# Mutating an antibody Fv against a TIGR04540 family protein

The target is a TIGR04540 family protein from Clostridiaceae.

Target sequence: MRAVYRNPKELATCLKDIVDAHDDDLISYEKMEDRIMKLVEANKEAIYKEKNMSVKISNILGNKREEIINKVVQSKMKPEA

Starting Fv, numbered sequentially along the heavy (H:) and light (L:) chains, with target residues left unprefixed: VH: DVQLQESGPSLVKPSQTLSLTCSVTGDSVGDDYWSWIRKFPGNRLEYMGYVGLFGLAEYNPSLKSRISITRDTSKNQYYLDLNSVTTEDTATYYCANFPLEYWGQGTLVTVSA VL: DIVLTQSPATLSVTPGNSVSLSCRASQSISNSLHWYQQKSHESPRLLIKFASESVSGIPSRFSGSGSGTDFTLSINSVETEDFGMYFCQQDNTLLDTFGGGTKLEIK

In silico complex, binder last:
């Protein structure tokens, strides 16, 4: 897995496959979280516009995967005081 | 400087399995996503599917589970297997990266008795 | 499935004139439309990505416009080397689809 994916379809598909790998019991939930956070931190402006996921990435992921990814990001990213 | 090259038989008999190899240089097959596309006589292009991370693949529903796309990261290759071919599967087959920016030269596969 | 409809099927042009090729999507694909040229016995060559973004090594006479469902490839002052097939392709969905193509031929 590369750290940065400049093509939005590749980035979205990488996120999709990480979620699907967990659903297929190929990786643990904790491994899924770590890989999602690595991609989000390295590609944040491509994935999120402010608080909302990019429409193109959301369309490729679908509602269920988007929800999972948003929950992981919310649980791992805290506001700084 | 990503280069892709298709290889495999140019003639396959009906009901057999069409098996092609794409050899990749300039990139690691295990780090990216890789596609198969075919062009029928009459210039119609069809996206067949891809393989990517964890060996996960997605296929064009029109191929009705006849298709398998797999990879071997130690050989830096990925593969197309299309089962139960008919003359309608006669086409030029291309491997390409996922954004379809780098394409192989294409290989004509004729399905004929 | 997203259907891409290209028109016209064939376009005859005298070199030096300008042309426009149309691609229409059956539903909105935002800017996720890409244009390819394919000459006889060659692989497709990417001309324009994301509806209007230039590609390195492609002559500036090629340009793209449009968004949503209606897209245009423009070729300003066609050269003899430009004759061949032109395809649009969308990647707004997980599996790509292609238009039926426009053949650009000498008038």
């Amino acid at each position: 897995m590369r750290a940065v994916y400049r093509n939005p379809k590749e980035l979205a598909t990488c996120l999709k496959d990480i979620v699907d790998a967990h659903d297929d019991d190929l990786i643990s939930y904790e491994k899924m979280e770590d890989r999602i956070m690595k991609l989000v931190e390295a590609n944040k402006e491509a994935i999120y516009k402010e608080k909302n996921m990019s429409v193109k990435i959301s369309n490729i992921l679908g509602n269920k995967r988007e929800e999972i990814i948003n929950k992981v990001v919310q649980s791992k990213m805290k506001p700084e005081a | 400087d990503v280069q892709l090259q298709e290889s495999g038989p140019s003639l396959v008999k009906p009901s057999q399995t069409l098996s092609l190899t794409c050899s990749v240089t300039g990139d690691s097959v295990g780090d990216d996503y890789w596609s198969w596309i075919r062009k029928f006589p009459g210039n119609r292009l069809e996206y067949m599917g891809y393989v990517g991370l964890f060996g996960l693949a997605e296929y064009n529903p029109s191929l009705k589970s006849r298709i398998s796309i797999t990879r071997d990261t130690s050989k830096n290759q990925y593969y197309l297997d299309l089962n139960s071919v008919t003359t309608e599967d006669t086409a030029t087959y291309y491997c390409a990266n996922f954004p379809l920016e780098y394409w192989g030269q294409g290989t004509l596969v004729t399905v004929s008795a | 499935d997203i259907v891409l409809t290209q028109s016209p099927a064939t376009l005859s042009v005298t070199p030096g004139n300008s042309v426009s090729l149309s691609c229409r999507a059956s539903q909105s694909i935002s800017n996720s439309l890409h244009w390819y040229q394919q000459k006889s016995h060659e692989s497709p060559r990417l001309l324009i990505k994301f509806a209007s973004e230039s590609v390195s090594g492609i002559p500036s006479r090629f340009s793209g416009s449009g968004s949503g469902t209606d897209f245009t490839l423009s070729i300003n002052s066609v050269e003899t080397e430009d004759f061949g097939m032109y395809f649009c392709q969308q990647d707004n969905t997980l599996l790509d689809t292609f238009g039926g193509g426009t053949k650009l031929e000498i008038k």

All structures and outcomes here are computed predictions, and none has been confirmed by experiment.

## Round 1: H:L53->N + L:D96->E

This pair ranks far worse than the starting design, the first parent. There, H:L53 in CDR-H2 packs against M1 and C14, and L:D96 in CDR-L3 forms a salt bridge with K9. The variant cannot be placed reliably, so either the lost hydrophobic surface or the longer acid could be responsible.

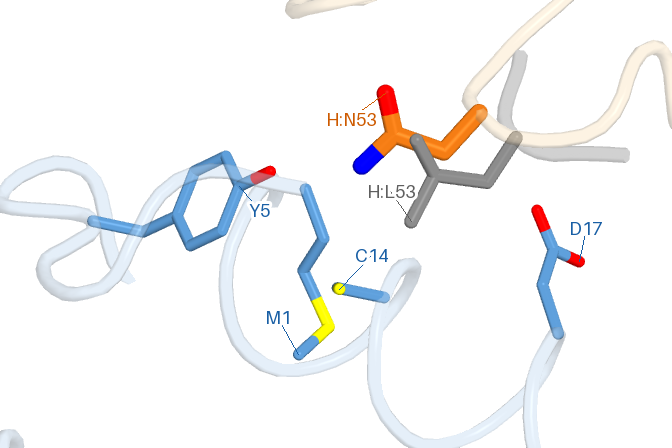
H:L53->N overlaid on the parent's pose near M1, C14 and D17, with the old side chain gray, the new one orange and target residues blue. The close-ups each come from a single predicted structure, whose polar contacts are dashed; only those that persist from model to model count as bonds in the text.

## Round 2: H:F98->Q + L:S32->A

The modelled interaction is essentially unchanged, and the parent stays. Glutamine gives up the CDR-H3 packing on K9, E10 and T13, while alanine lacks the hydroxyl that bonded CDR-L1 to K56. New packing of H:L56 on D20 and A21 may compensate.

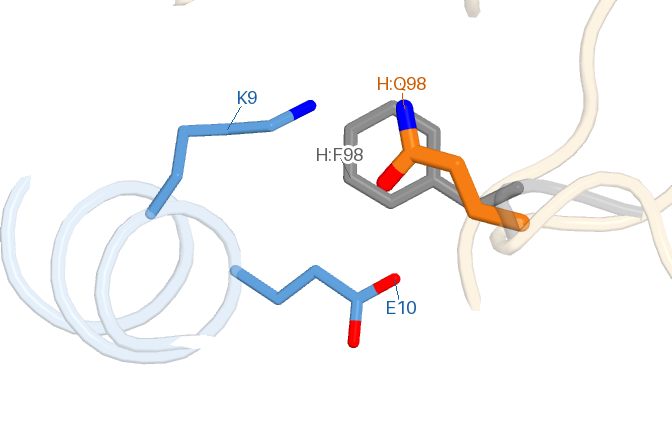
H:F98->Q near K9 and E10, with the parent overlaid on the variant's pose.

## Round 3: H:D31->N

This single mutation makes the modelled interaction much weaker. In CDR-H1, H:D31 hydrogen-bonds to the M1 backbone and, through its own backbone, to Y5. No dependable pose emerges with asparagine. Since the two side chains are similar in shape, the negative charge probably matters beside the target's N-terminus.

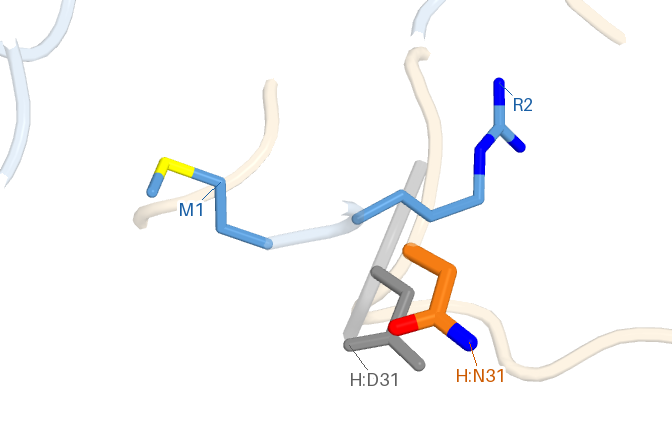
H:D31->N overlaid on the parent's pose near M1 and R2.

## Round 4: L:S32->G + L:F50->L

The variant ranks worse. Glycine drops the hydrogen bond to K56, and leucine in CDR-L2 fails to hold the contact that the ring made with P8. Aromatic rings pack well on proline, and round 2 tolerated losing the serine, so suspicion leans toward L:F50->L, though glycine's flexibility could also contribute.

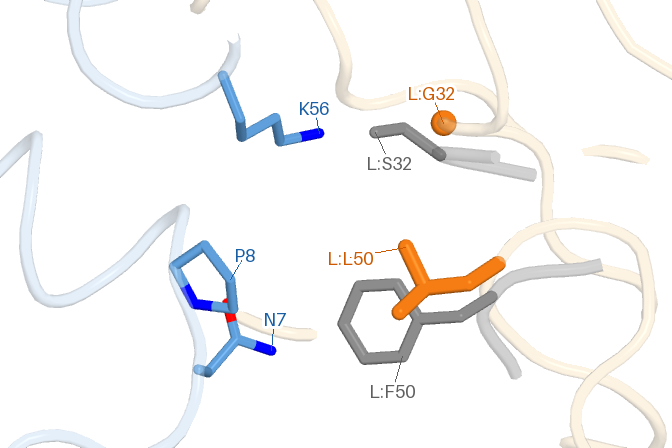
L:S32->G + L:F50->L near N7, P8 and K56.

## Round 5: H:Y33->R + H:F98->W

Together these leave the modelled interaction far weaker. The parent's H:Y33 in CDR-H1 packs on and hydrogen-bonds to T13, C14 and D17, while H:F98 covers the preceding helical turn. The variant's placement is uncertain; a partly buried charge or an oversized ring could disrupt this close fit.

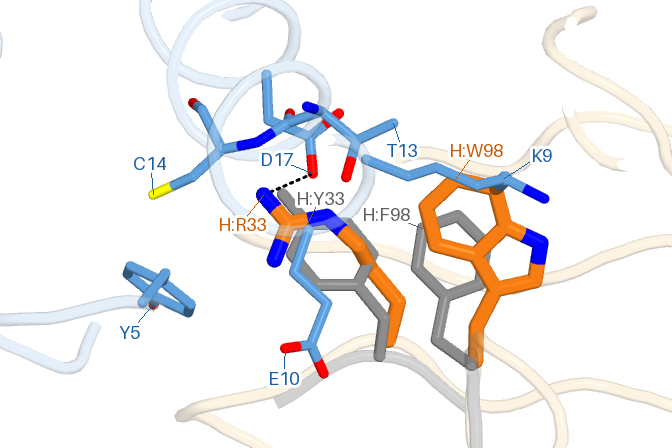
H:Y33->R + H:F98->W near K9, E10, T13, C14 and D17.

## Round 6: H:Y50->R + L:D96->F

The design ranks far worse. Both the CDR-H2 tyrosine that rests on T13 and the acid paired with K9 are replaced, and no trustworthy pose results. Adding positive charge and removing negative charge plausibly suits a surface bearing K9 and K16 poorly.

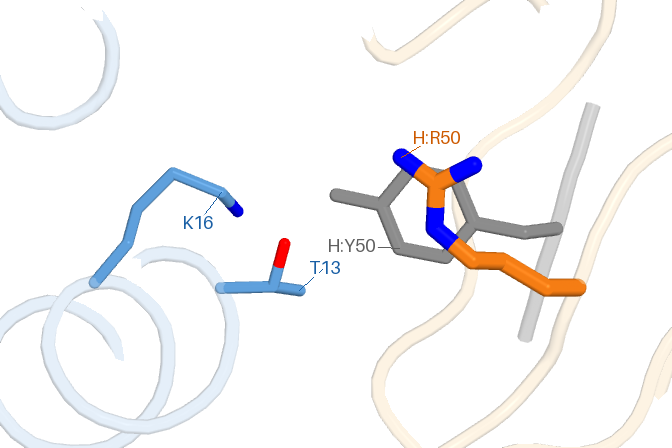
H:Y50->R near T13 and K16.

## Round 7: H:L53->F + H:P99->G

The ranking holds about level, so the parent is retained. Phenylalanine keeps the contact with M1 but not C14, and glycine surrenders the CDR-H3 proline's packing on N7 and E10. Added packing by H:L56 on D20 and A21, and by H:E58 on K16, may offset these losses.

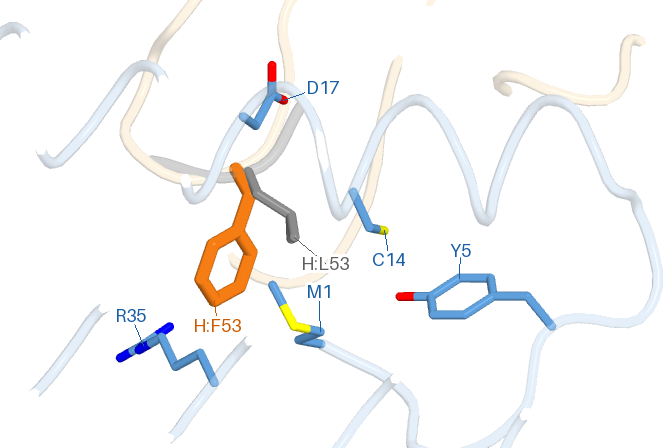
H:L53->F near M1, C14, D17 and R35.

## Round 8: H:G30->A + H:F98->L

The modelled interaction gets much stronger, and this variant becomes the parent. Position H:30 in CDR-H1 has no stable target contact before or after, and leucine covers K9, E10 and T13 as phenylalanine did. Nearby, H:Y50 gains a hydrogen bond to K16 and H:L53 gains packing and a backbone bond to D17, while H:D31 and H:Y33 lose some hydrogen bonds. A smaller side chain may let the helix settle differently, or alanine may steady its loop; the effects are not separated.

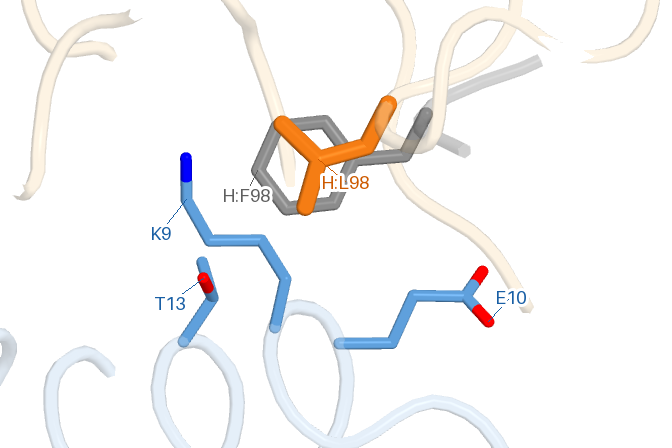
H:F98->L near K9, E10 and T13.

## Round 9: H:L53->F + H:L98->F

With both mutations, the design ranks far worse. H:F53 packs on M1 and C14 but loses leucine's packing and backbone bond to D17. H:F98 touches the same residues as before. Because phenylalanine at H:53 was tolerated in round 7, the result hints that leucine at H:98 matters, without proving it.

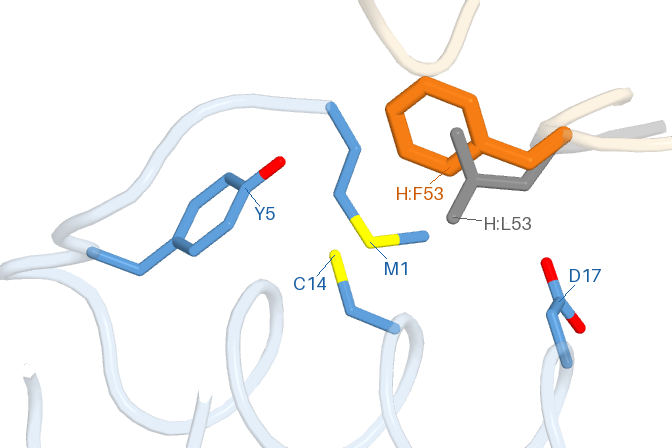
H:L53->F near M1, Y5, C14 and D17.

## Round 10: H:D32->H + H:F54->A

A much weaker modelled interaction follows. Histidine in CDR-H1 trades the salt bridge with R2 for a hydrogen bond and packing, though it removes a like charge near E10. Alanine in CDR-H2 cannot reach A21, I27 and R35 as the ring did, and H:L53 slips off D17. Emptying this largely nonpolar patch is a likely cost, alongside the lost ion pair.

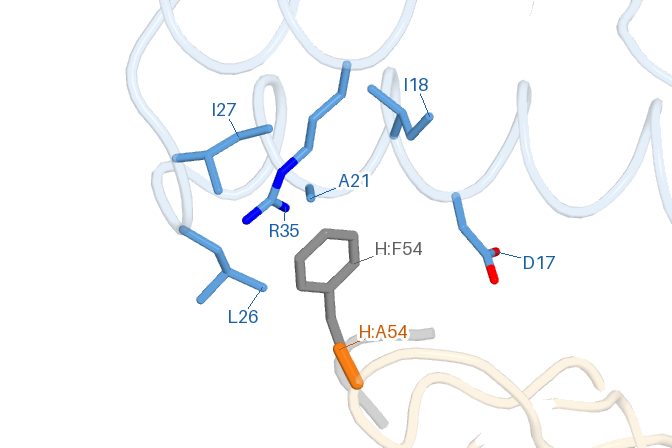
H:F54->A near I18, A21, I27 and R35.

## Round 11: L:S30->D + L:N92->M

This pair ranks better and is carried forward. In CDR-L3, asparagine only grazed K56, N59 and I60; methionine packs on V55 and K56, and its backbone bonds to N59. A flexible nonpolar chain suits valine and the hydrocarbon stem of lysine. L:D30 in CDR-L1 merely brushes V55, so methionine is the likelier contributor, although neither is tested alone.

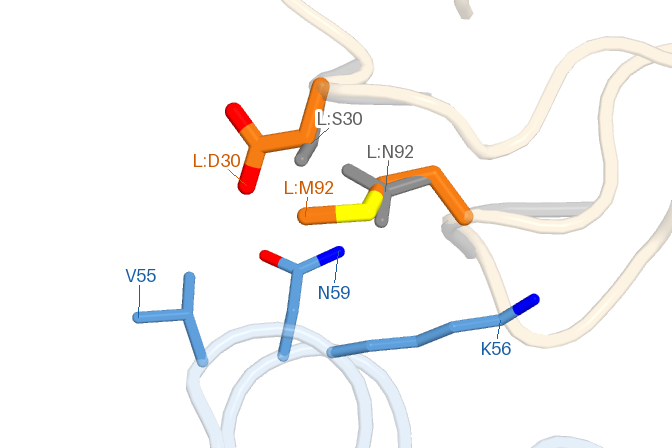
L:S30->D + L:N92->M near V55, K56 and N59.

## Round 12: L:D96->Y

On its own, this mutation greatly weakens the modelled interaction. The salt bridge with K9 gives way to a hydrogen bond with E10, and the H:Y50 bond to K16 and H:L53 bond to D17 disappear. A short acid seems to fit best here, consistent with the declines in rounds 1 and 6.

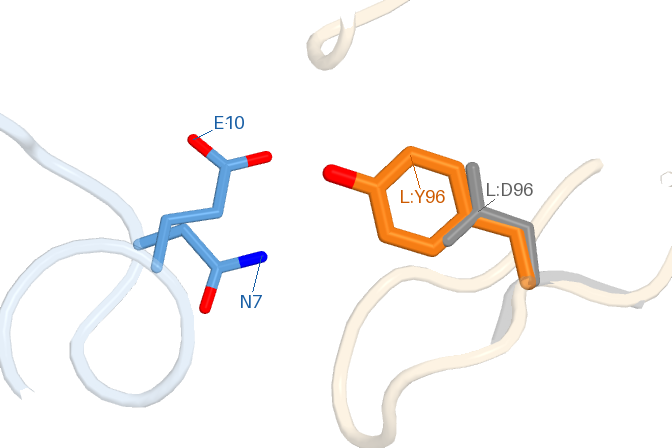
L:D96->Y near N7 and E10, with the parent overlaid on the variant's pose.

## Round 13: H:G52->K + H:L56->Y

These CDR-H2 mutations rank far worse. Where glycine just skimmed D17, lysine forms salt bridges with D17 and D20, but it also sits near the positive K16. Tyrosine loses leucine's packing on D17, D20 and A21, and H:F54 leaves A21 and I27. The new ion pairs apparently cannot make up for the disturbed packing.

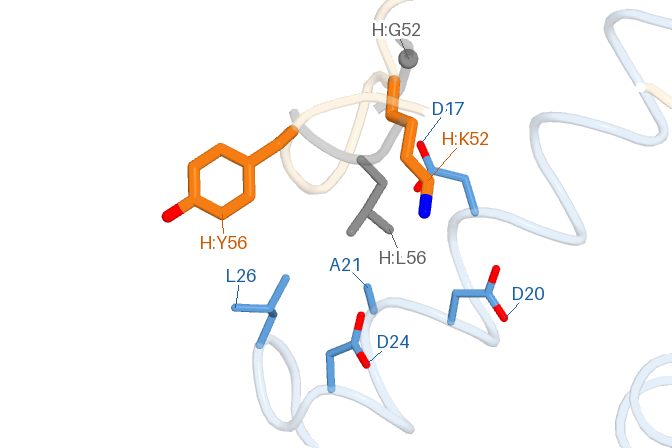
H:G52->K + H:L56->Y near D17, D20, A21 and L26.

## Round 14: H:D31->E + L:M92->Y

Here the modelled interaction gets weaker. Glutamate keeps the charge and the parent's bond to the M1 backbone, but the backbone bond to Y5 goes. Tyrosine retains the bond to N59 and packs there instead of on V55 and K56. Either loss could explain the decline.

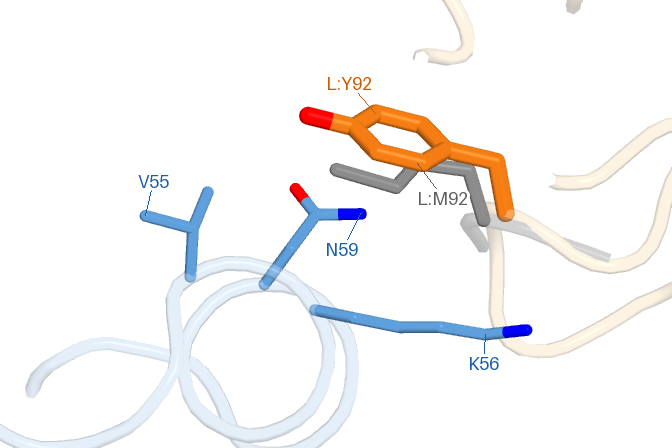
L:M92->Y near V55, K56 and N59.

## Round 15: L:M92->H + L:L94->W

The result ranks worse than the parent. Histidine only skims K56, N59 and I60, and tryptophan loses leucine's packing on K16 and backbone bond to K9. Neighboring L:T93 also releases K9. The rigid rings may keep CDR-L3 from lying close enough for its backbone to bond.

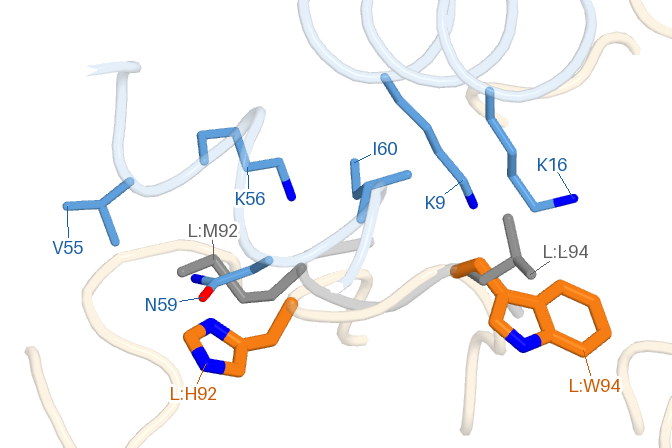
L:M92->H + L:L94->W near K9, K16, V55, K56 and N59.

## Round 16: H:P99->D + L:M92->Y

This combination makes the modelled interaction far weaker. Aspartate replaces proline's packing on N7 and E10 with a negative charge beside E10, and tyrosine makes only glancing contacts around V55 and K56. The drop exceeds that of round 14, which shares the tyrosine, suggesting an added cost from charge repulsion.

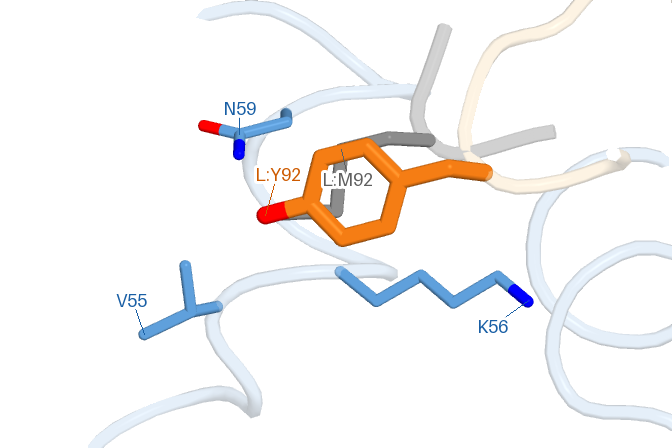
L:M92->Y beside V55, K56 and N59.

## Round 17: H:Y33->L

The modelled interaction gets stronger with this mutation alone, and it is kept. Tyrosine packed on Y5, T13 and C14 and bonded to the C14 backbone; leucine packs on E10, T13 and C14. Around it, H:Y50 gains a bond to D17, H:L53 reaches C14, and H:F54 moves from D17 to I18. The smaller side chain probably lets CDR-H2 fit the helix more closely.

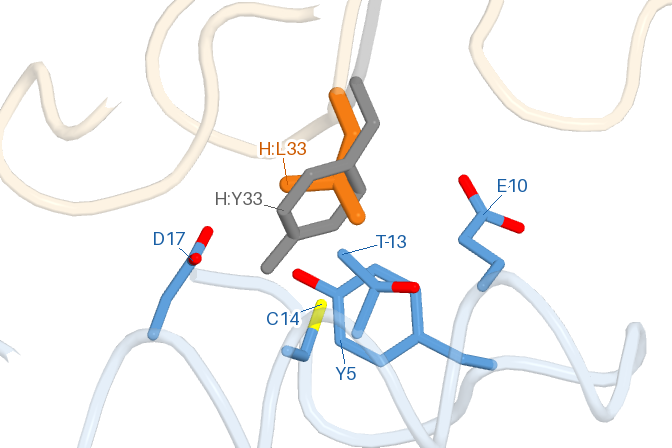
H:Y33->L near Y5, E10, T13, C14 and D17.

## The final design

The best design carries H:G30->A + H:Y33->L + H:F98->L + L:S30->D + L:N92->M. It ranks far better than the start, and its interface is predicted with confidence.

Final sequence: VH: DVQLQESGPSLVKPSQTLSLTCSVTGDSVADDLWSWIRKFPGNRLEYMGYVGLFGLAEYNPSLKSRISITRDTSKNQYYLDLNSVTTEDTATYYCANLPLEYWGQGTLVTVSA VL: DIVLTQSPATLSVTPGNSVSLSCRASQSIDNSLHWYQQKSHESPRLLIKFASESVSGIPSRFSGSGSGTDFTLSINSVETEDFGMYFCQQDMTLLDTFGGGTKLEIK

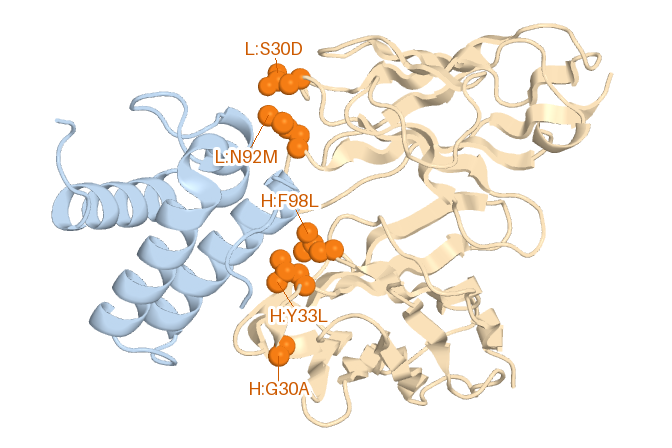
The final complex, with the target pale blue, the binder pale orange and side chains that differ from the start as orange spheres.

## What this target wants from a binder

The predictions favor close nonpolar packing along the helical surface from K9 to A21. Leucine suits H:33 and apparently H:98, both against T13. H:L53, H:F54 and H:L56 extend the cover across C14, I18, A21, L26 and I27, while H:Y50 hydrogen-bonds to K16 and D17.

Around this core, the models favor short acids: H:D31 at the N-terminus and L:D96 against K9 have the clearest support, and H:D32 pairs with R2. H:E58 and L:D91 form salt bridges with K16 and K56 but were never varied. The light chain also appears to benefit from a ring at L:50 over P8, flexible methionine at L:92 on V55 and K56, and CDR-L3 backbone bonds to K9 and N59.

The predictions argue against neutralizing H:31 or putting a ring at L:96. On evidence from paired mutations only, they also disfavor rings at L:92 and L:94, a small side chain at H:54, an acid at H:99 beside E10, and basic residues at H:33, H:50 or H:52.